# Minibinder design against a Flavobacteriales polymerase nucleotidyl transferase domain-containing protein

Target sequence: MGSLADILAALRRERARLFDQYGLKSMAVFGSATRDDFRPESDVDIMVEFEPGADFDYFDLLLDLQKIVQREVDLVMRTAVKPHYMEFIQKDLKYV

Starting binder: DELEEALEFLQRQRRSLRRLIRKYVREGMSEERVEEILERLIDRFIRTLIRYLLDEDSSDDTRERIYFIARRVARRRVRRLIRDIYDQ

Here is the predicted structure of the unmutated complex.
């Protein structure tokens, strides 16, 4: 699984389950996976937003995502990102 | 400050971590193996948080210093949690 398209396809196949199980409001791939320097062994940056009141089971979700995309994942909570970083990241988000 | 924020975020994950450790115990995994797995998860968790919680102006030295302090505290907390569950 070495391309952005493959990663998105894998996540989209699991979308309904992931959103229901973890209480997700949104999920997107970003960072190096969306750029020319992405390599097959590269970590995948995934940003999530939880519905209000979700338990935010970060590590459960992290391990689930790593299994789906078959590599290390940098899982980022949207609410943990300083606003000025969001201005730059927002342009590269590829929503699941 | 950002160190406290990162460690508070980890504290909120205590229930999830306990669930994960108990899962590995049920699977028959050794304490040493669980420790290896969780330390790797914690290292990545802390680095990801520090990347996005610190101001853009923070120096690379400052980021690395905060990362290593947070990582050490987080690893100690997780090791204690693992030991507590295996001693039950």
């Amino acid at each position: 699984m070495g391309s952005l398209a493959d990663i998105l396809a894998a996540l989209r196949r699991e979308r309904a389950r992931l959103f229901d199980q973890y209480g997700l409001k949104s999920m997107a791939v970003f960072g190096s996976a969306t750029r020319d320097d992405f390599r097959p062994e590269s970590d995948v940056d995934i940003m999530v937003e939880f519905e209000p009141g979700a338990d935010f089971d970060y590590f459960d979700l992290l391990l689930d995502l790593q299994k789906i995309v078959q590599r290390e994942v940098d899982l980022v909570m949207r609410t943990a990102v300083k606003p000025h970083y969001m201005e730059f990241i927002q342009k590269d988000l590829k929503y699941v | 400050d950002e160190l406290e924020e990162a460690l508070e975020f980890l504290q909120r994950q205590r229930r999830s971590l306990r669930r994960l450790i108990r899962k590995y115990v049920r699977e028959g995994m050794s304490e040493e193996r669980v420790e290896e797995i969780l330390e790797r998860l914690i290292d990545r968790f802390i680095r990801t948080l520090i990347r996005y919680l610190l101001d853009e102006d923070s120096s690379d030295d400052t980021r690395e210093r905060i990362y290593f302090i947070a990582r050490r505290v987080a690893r100690r907390r997780v090791r204690r949690l693992i030991r507590d569950i295996y001693d039950q």

All structures here are models, and the effects on binding are computed estimates that have not been tested experimentally.

## 1. Candidate F9->H, R44->K

In silico, F9->H with R44->K should raise affinity over the starting binder. In helix 1, F9 had rested against target Y58 and M77, whereas H9 met A80. In helix 2, K44 kept the arginine's salt bridges to target D43, E72 and D74, touched L62 and added a hydrogen bond to the V73 backbone. Lysine plausibly suited this acidic patch, but neither mutation was isolated. The pair became the reference.

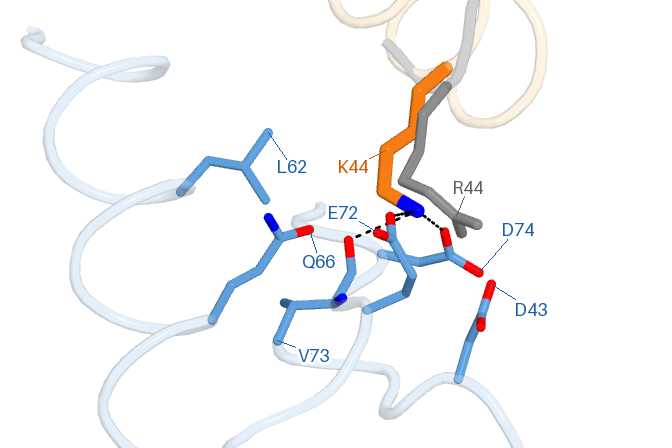
R44->K near target D43, E72, V73 and D74, with the old side chain gray, the new one orange and target residues blue. These views use one predicted model apiece and draw its polar contacts as dashes; the text goes by what most predictions agree on, which may be fewer bonds.

## 2. Candidate Q13->F, L41->N

Q13->F with L41->N appeared to impair predicted binding. In helix 1, F13 extended the glutamine's contacts with target Y58 and F59 to F56 and M77. In helix 2, N41 only grazed F59, which leucine had lain against. A polar amide may have suited that greasy surface poorly, though either mutation could have been responsible.

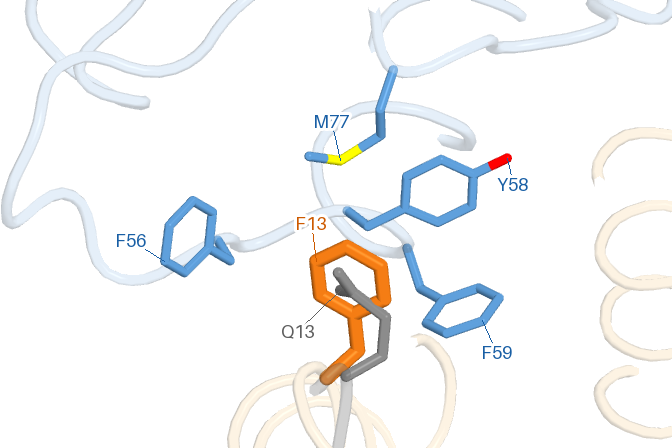
Q13->F beside target F56, Y58, F59 and M77.

## 3. Candidate L53->P, E56->A

Carrying L53->P and E56->A, the binder formed a weaker predicted interaction than the reference. L53, at the end of helix 2, had touched target A80, and E56, in the following loop, had touched H84. Neither replacement held a stable contact. Proline may also have disturbed the helix end, since it lacks a backbone NH.

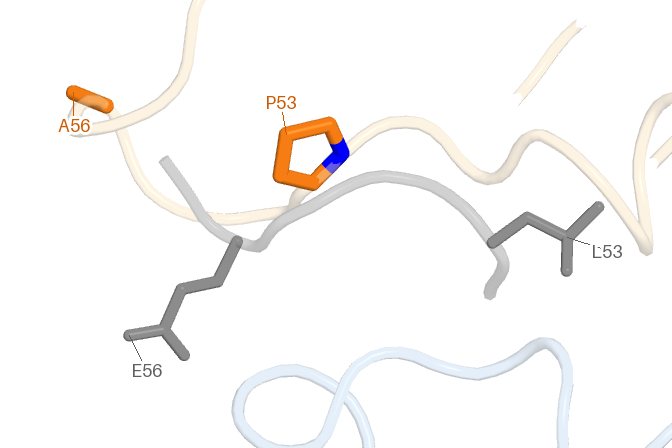
L53->P and E56->A, with the old binder laid onto the new pose and no target residue near enough to draw.

## 4. Candidate F45->V, E56->V

Here is what F45->V with E56->V did in the model: it lowered affinity. In helix 2, V45 still reached target Y58 and F59, while V56 added Y85 to the loop's contact with H84. Elsewhere, binder H9 lost target A80 and binder Y52 lost V81. A small, branched valine probably covered the two target rings less well than phenylalanine.

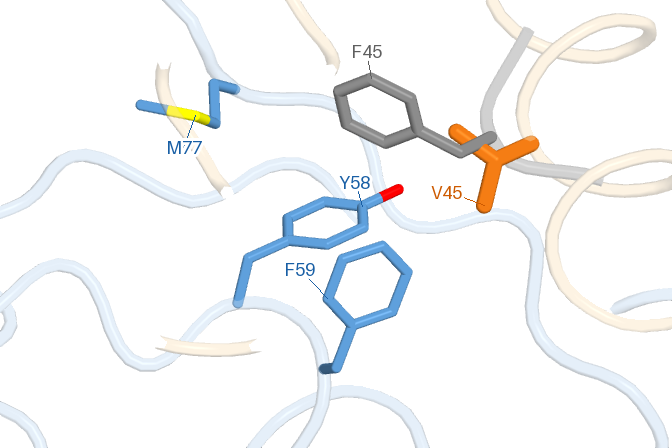
F45->V beside target Y58, F59 and M77.

## 5. Candidate R19->H, L54->I

The binder with R19->H and L54->I was a predicted hit comparable to the reference, which stayed in place. In helix 1, arginine's salt bridges to target D55 and D57 gave way to a histidine hydrogen bond with D60, suggesting that the bridges were replaceable. Loop residue 54 kept its backbone hydrogen bond to target Y85.

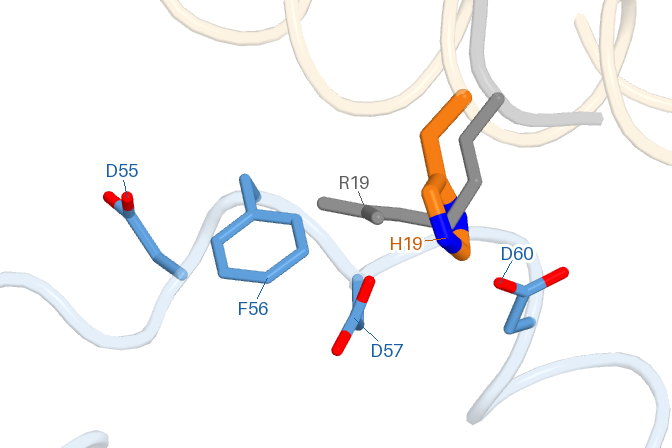
R19->H near target D55, F56, D57 and D60.

## 6. Candidate I42->Y, L54->F

In silico, I42->Y with L54->F should leave affinity about the same. In helix 2, Y42 made only a glancing contact with target F59, which isoleucine had leaned on, while binder F45 gained M77. F54 retained the bond to target Y85, as suits an interaction made through the backbone. Neither mutation was kept.

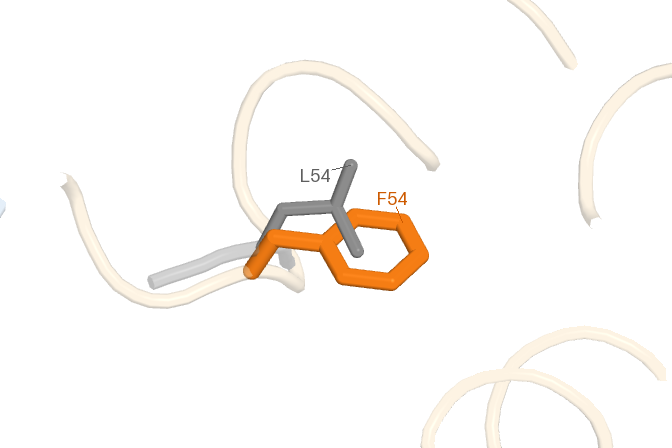
L54->F, with no target residue close enough to be drawn.

## 7. Candidate F45->Y, R51->Y

F45->Y with R51->Y appeared to impair modeled binding. Y45 sat against target Y58 and F59 as phenylalanine had. Farther along helix 2, Y51 gave up the salt bridges to target D45 and D74 and merely brushed Y85. The lost charge pairing was a plausible cause, although a cost from the new hydroxyl at position 45 could not be excluded.

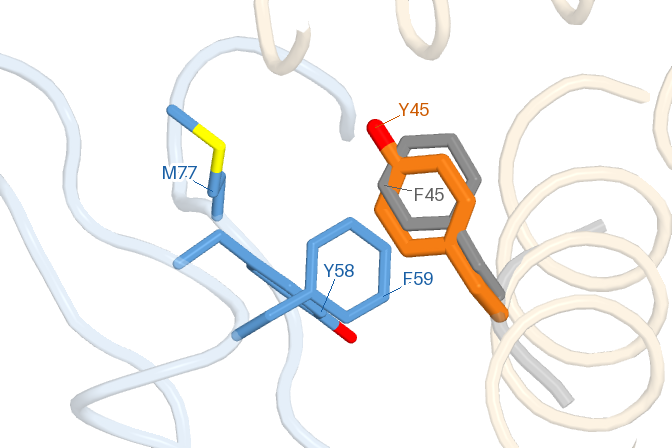
F45->Y beside target Y58, F59 and M77.

## 8. Candidate Y52->M

Carrying Y52->M, the binder formed a predicted interaction that roughly matched the reference. Near the end of helix 2, tyrosine had touched target F30, V76, V81, Y85 and I89 and made a backbone-to-backbone hydrogen bond with K82. Methionine kept only V76 and V81, while binder H9 gained M77. Hydrophobic cover of the valines may have been sufficient here. Tyrosine was retained.

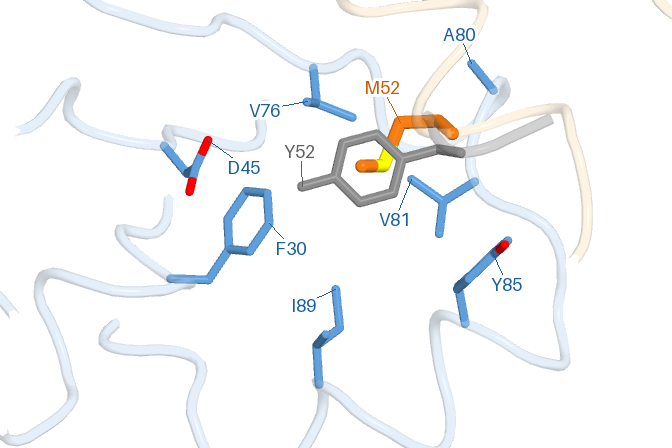
Y52->M among target F30, V76, V81, Y85 and I89.

## 9. Candidate R51->E

Here is what R51->E did to predicted affinity: it lowered it. The salt bridges to target D45 and D74 disappeared, and E51 was left with a backbone hydrogen bond to Y85. Reversing the charge put an acid near two others. Together with the tyrosine variant, this suggested a preference for positive charge here.

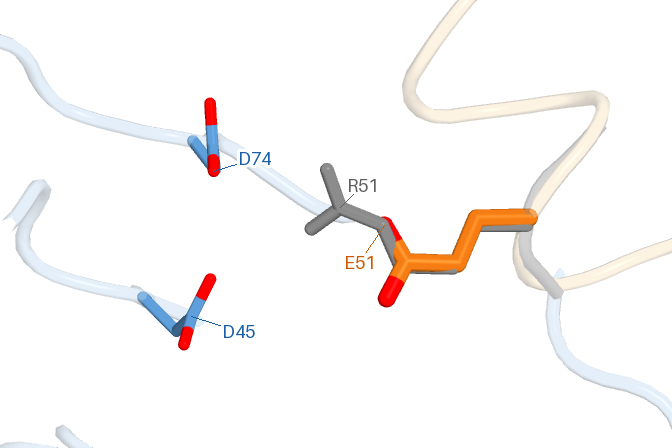
R51->E near target D45 and D74.

## 10. Candidate R19->E, F45->E

The binder with R19->E and F45->E was a far weaker predicted hit than the reference. E19 lost the salt bridges to target D55 and D57 and scarcely reached F56. E45 touched and hydrogen-bonded to target Y58 but lost F59. Placing one carboxylate near an acidic loop and another against an aromatic surface could each have been costly, and their shares were not separated.

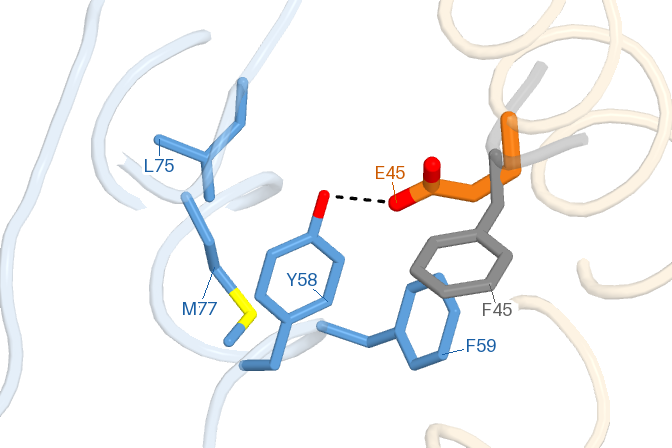
F45->E near target Y58, F59, L75 and M77.

## 11. Candidate K44->N

In silico, K44->N should not appreciably alter affinity. Asparagine lost the salt bridges to target D43, E72 and D74 and the L62 contact, but kept the hydrogen bond to the V73 backbone and formed one with D74. A neutral hydrogen-bond donor therefore seemed adequate beside this strand. Lysine stayed in the reference.

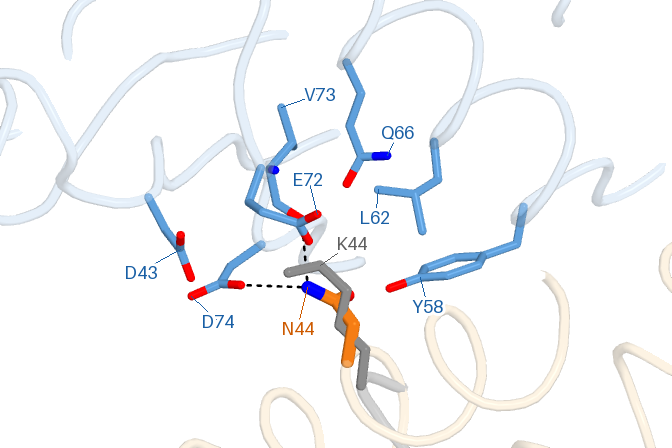
K44->N near target D43, L62, E72, V73 and D74.

## 12. Candidate E5->D

E5->D appeared to have little effect on predicted binding and was not adopted. Early in helix 1, the shorter acid no longer formed a salt bridge with target K82. The binder's own D55 paired with that lysine instead, which may have compensated.

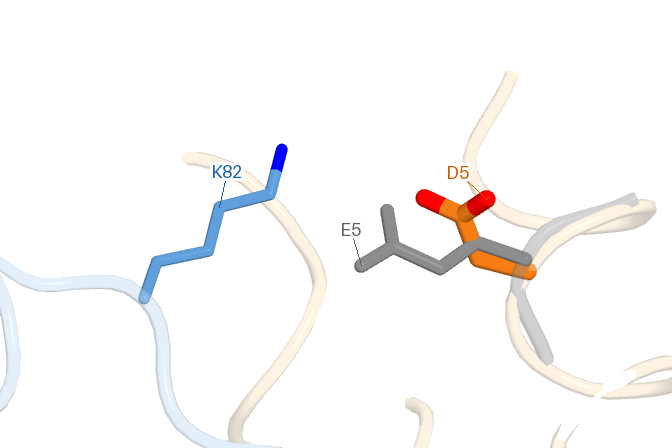
E5->D near target K82.

## 13. Candidate I42->F

Carrying I42->F, the binder formed a weaker modeled interaction than the reference. F42 still touched target F59, but binder S16 lost its hydrogen bond to the F59 backbone and binder R19 its salt bridge to target D55. The contacts did not clearly explain the result, since both losses also occurred in a neutral candidate. Nor did bulk, as tyrosine had been tolerated here alongside L54->F.

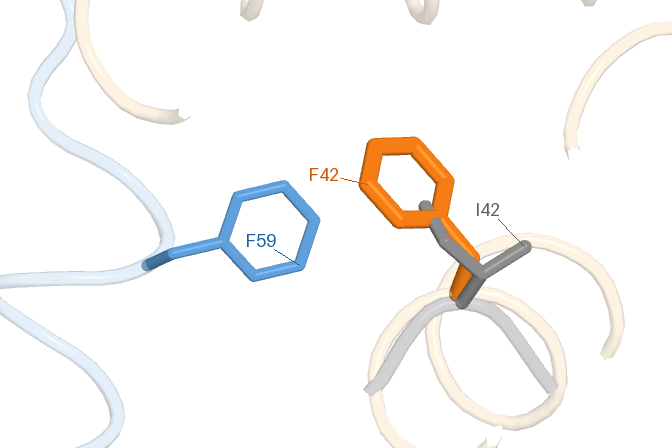
I42->F beside target F59.

## 14. Candidate E5->K, L54->Q

Here is what E5->K with L54->Q did in the model: it left affinity about unchanged. K5 replaced the salt bridge to target K82 with a nearby like charge, but binder D55 again paired with K82. The backbone hydrogen bond from position 54 moved from target Y85 to H84, and binder H9 and F45 gained M77. These gains may have offset any repulsion. The reference was unchanged.

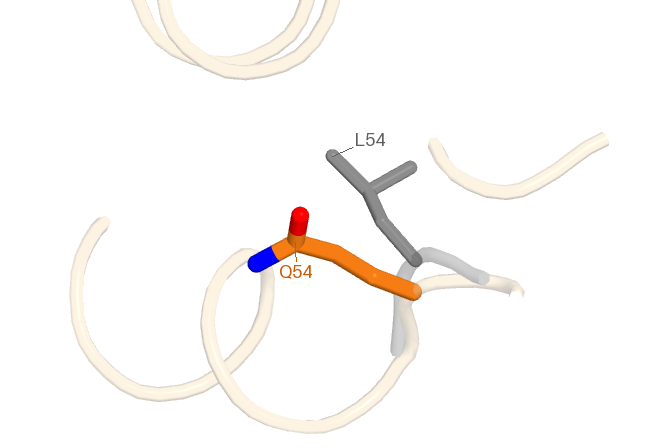
L54->Q, with no target residue within drawing range.

## 15. Candidate E56->P

The binder with E56->P was a stronger predicted hit and became the reference. Proline lay against target H84 just as glutamate had, so the contacts did not account for the gain. Its ring restricts the backbone and may have steadied the loop in a way that alanine and valine could not.

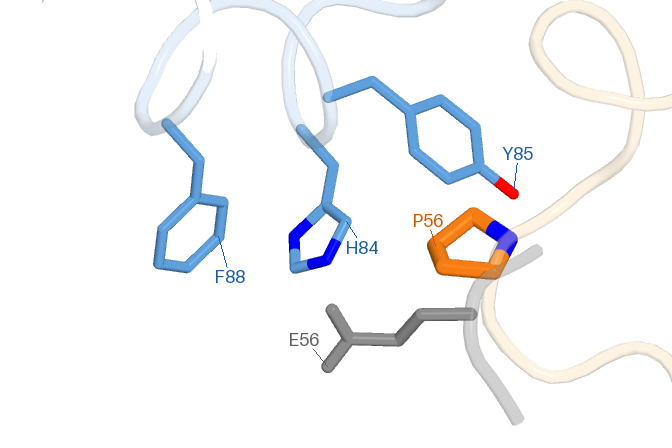
E56->P near target H84, Y85 and F88.

## 16. Candidate F45->L, Y52->M

In silico, F45->L with Y52->M should lower affinity. L45 still met target Y58 and F59. M52 kept target F30, V76 and V81 but lost Y85, I89 and the backbone bond to K82, and binder L41 lost L63. Because Y52->M alone had been neutral on the previous reference, losing the ring at position 45 was the likelier cause, although the mutations may have compounded.

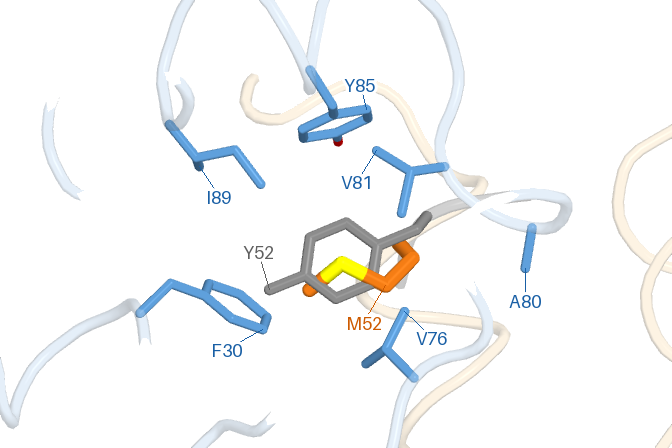
Y52->M near target F30, V76, A80, V81, Y85 and I89.

## 17. Candidate T48->I, A74->G

T48->I with A74->G appeared to improve predicted binding, and the pair entered the reference. In helix 2, I48 kept threonine's contact with target V76 and also reached D74. Binder position 74, in helix 3, had no stable target contact before or after. Binder R12 gained target D55 and F56, while binder I42 lost F59. A larger nonpolar side chain plausibly fitted the target strand better, but an indirect effect of the glycine remained possible.

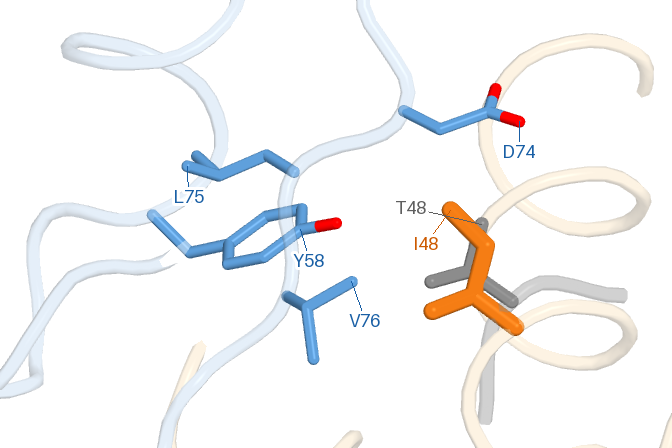
T48->I beside target Y58, D74, L75 and V76.

## 18. Candidate L54->A

Carrying L54->A, the binder formed a predicted interaction on a par with the reference, and the mutation was not kept. Alanine preserved the backbone hydrogen bond to target Y85. As with the other replacements at this loop position, the side chain seemed to matter little.

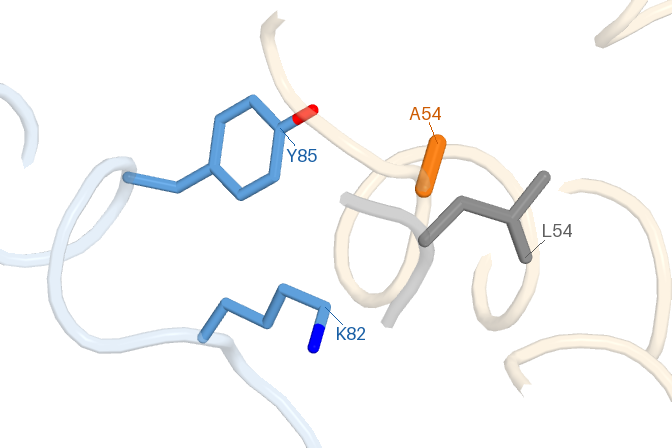
L54->A near target K82 and Y85.

## Final design and target preferences

The best design was candidate 17, carrying F9->H, R44->K, T48->I, E56->P and A74->G. Its interface was confidently modeled, and it was predicted to bind far better than the starting binder.

Final sequence: DELEEALEHLQRQRRSLRRLIRKYVREGMSEERVEEILERLIDKFIRILIRYLLDPDSSDDTRERIYFIARRVGRRRVRRLIRDIYDQ

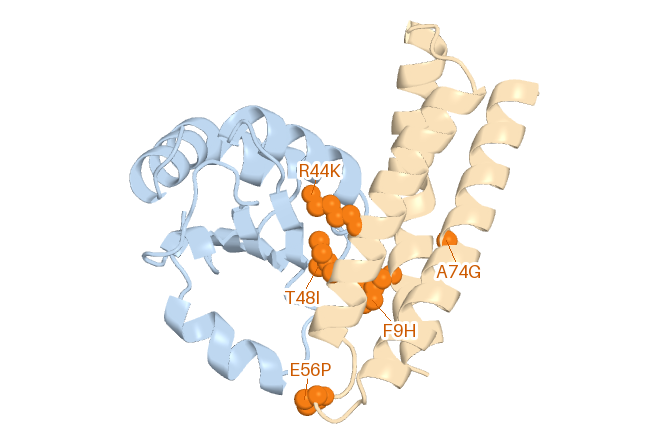
The final complex, with the target pale blue, the binder pale orange and side chains that differ from the start as orange spheres.

The predictions favored a hydrophobic center. Binder F45 covered target Y58, F59 and M77, with L17 and L41 also against F59. Every candidate that replaced F45 fared worse, although each carried a second mutation. Nonpolar side chains suited positions 48 and 52, over target V76 and V81, and proline was favored at loop position 56, beside target H84 and Y85.

Around that center, the models favored basic or hydrogen-bonding side chains facing the target's acids. Lysine or asparagine served at binder position 44, and arginine or histidine at 19. Arginine was preferred at 51, though in the final model it was binder R47 that bridged to target D74. Position 54 bonded through its backbone and, like position 5, tolerated varied side chains.

The predictions argued against glutamate at binder position 51 and phenylalanine at 42, and most strongly against acids at 19 and 45 together. Asparagine at 41 and proline at 53 were also suspect, on the evidence of paired mutations only.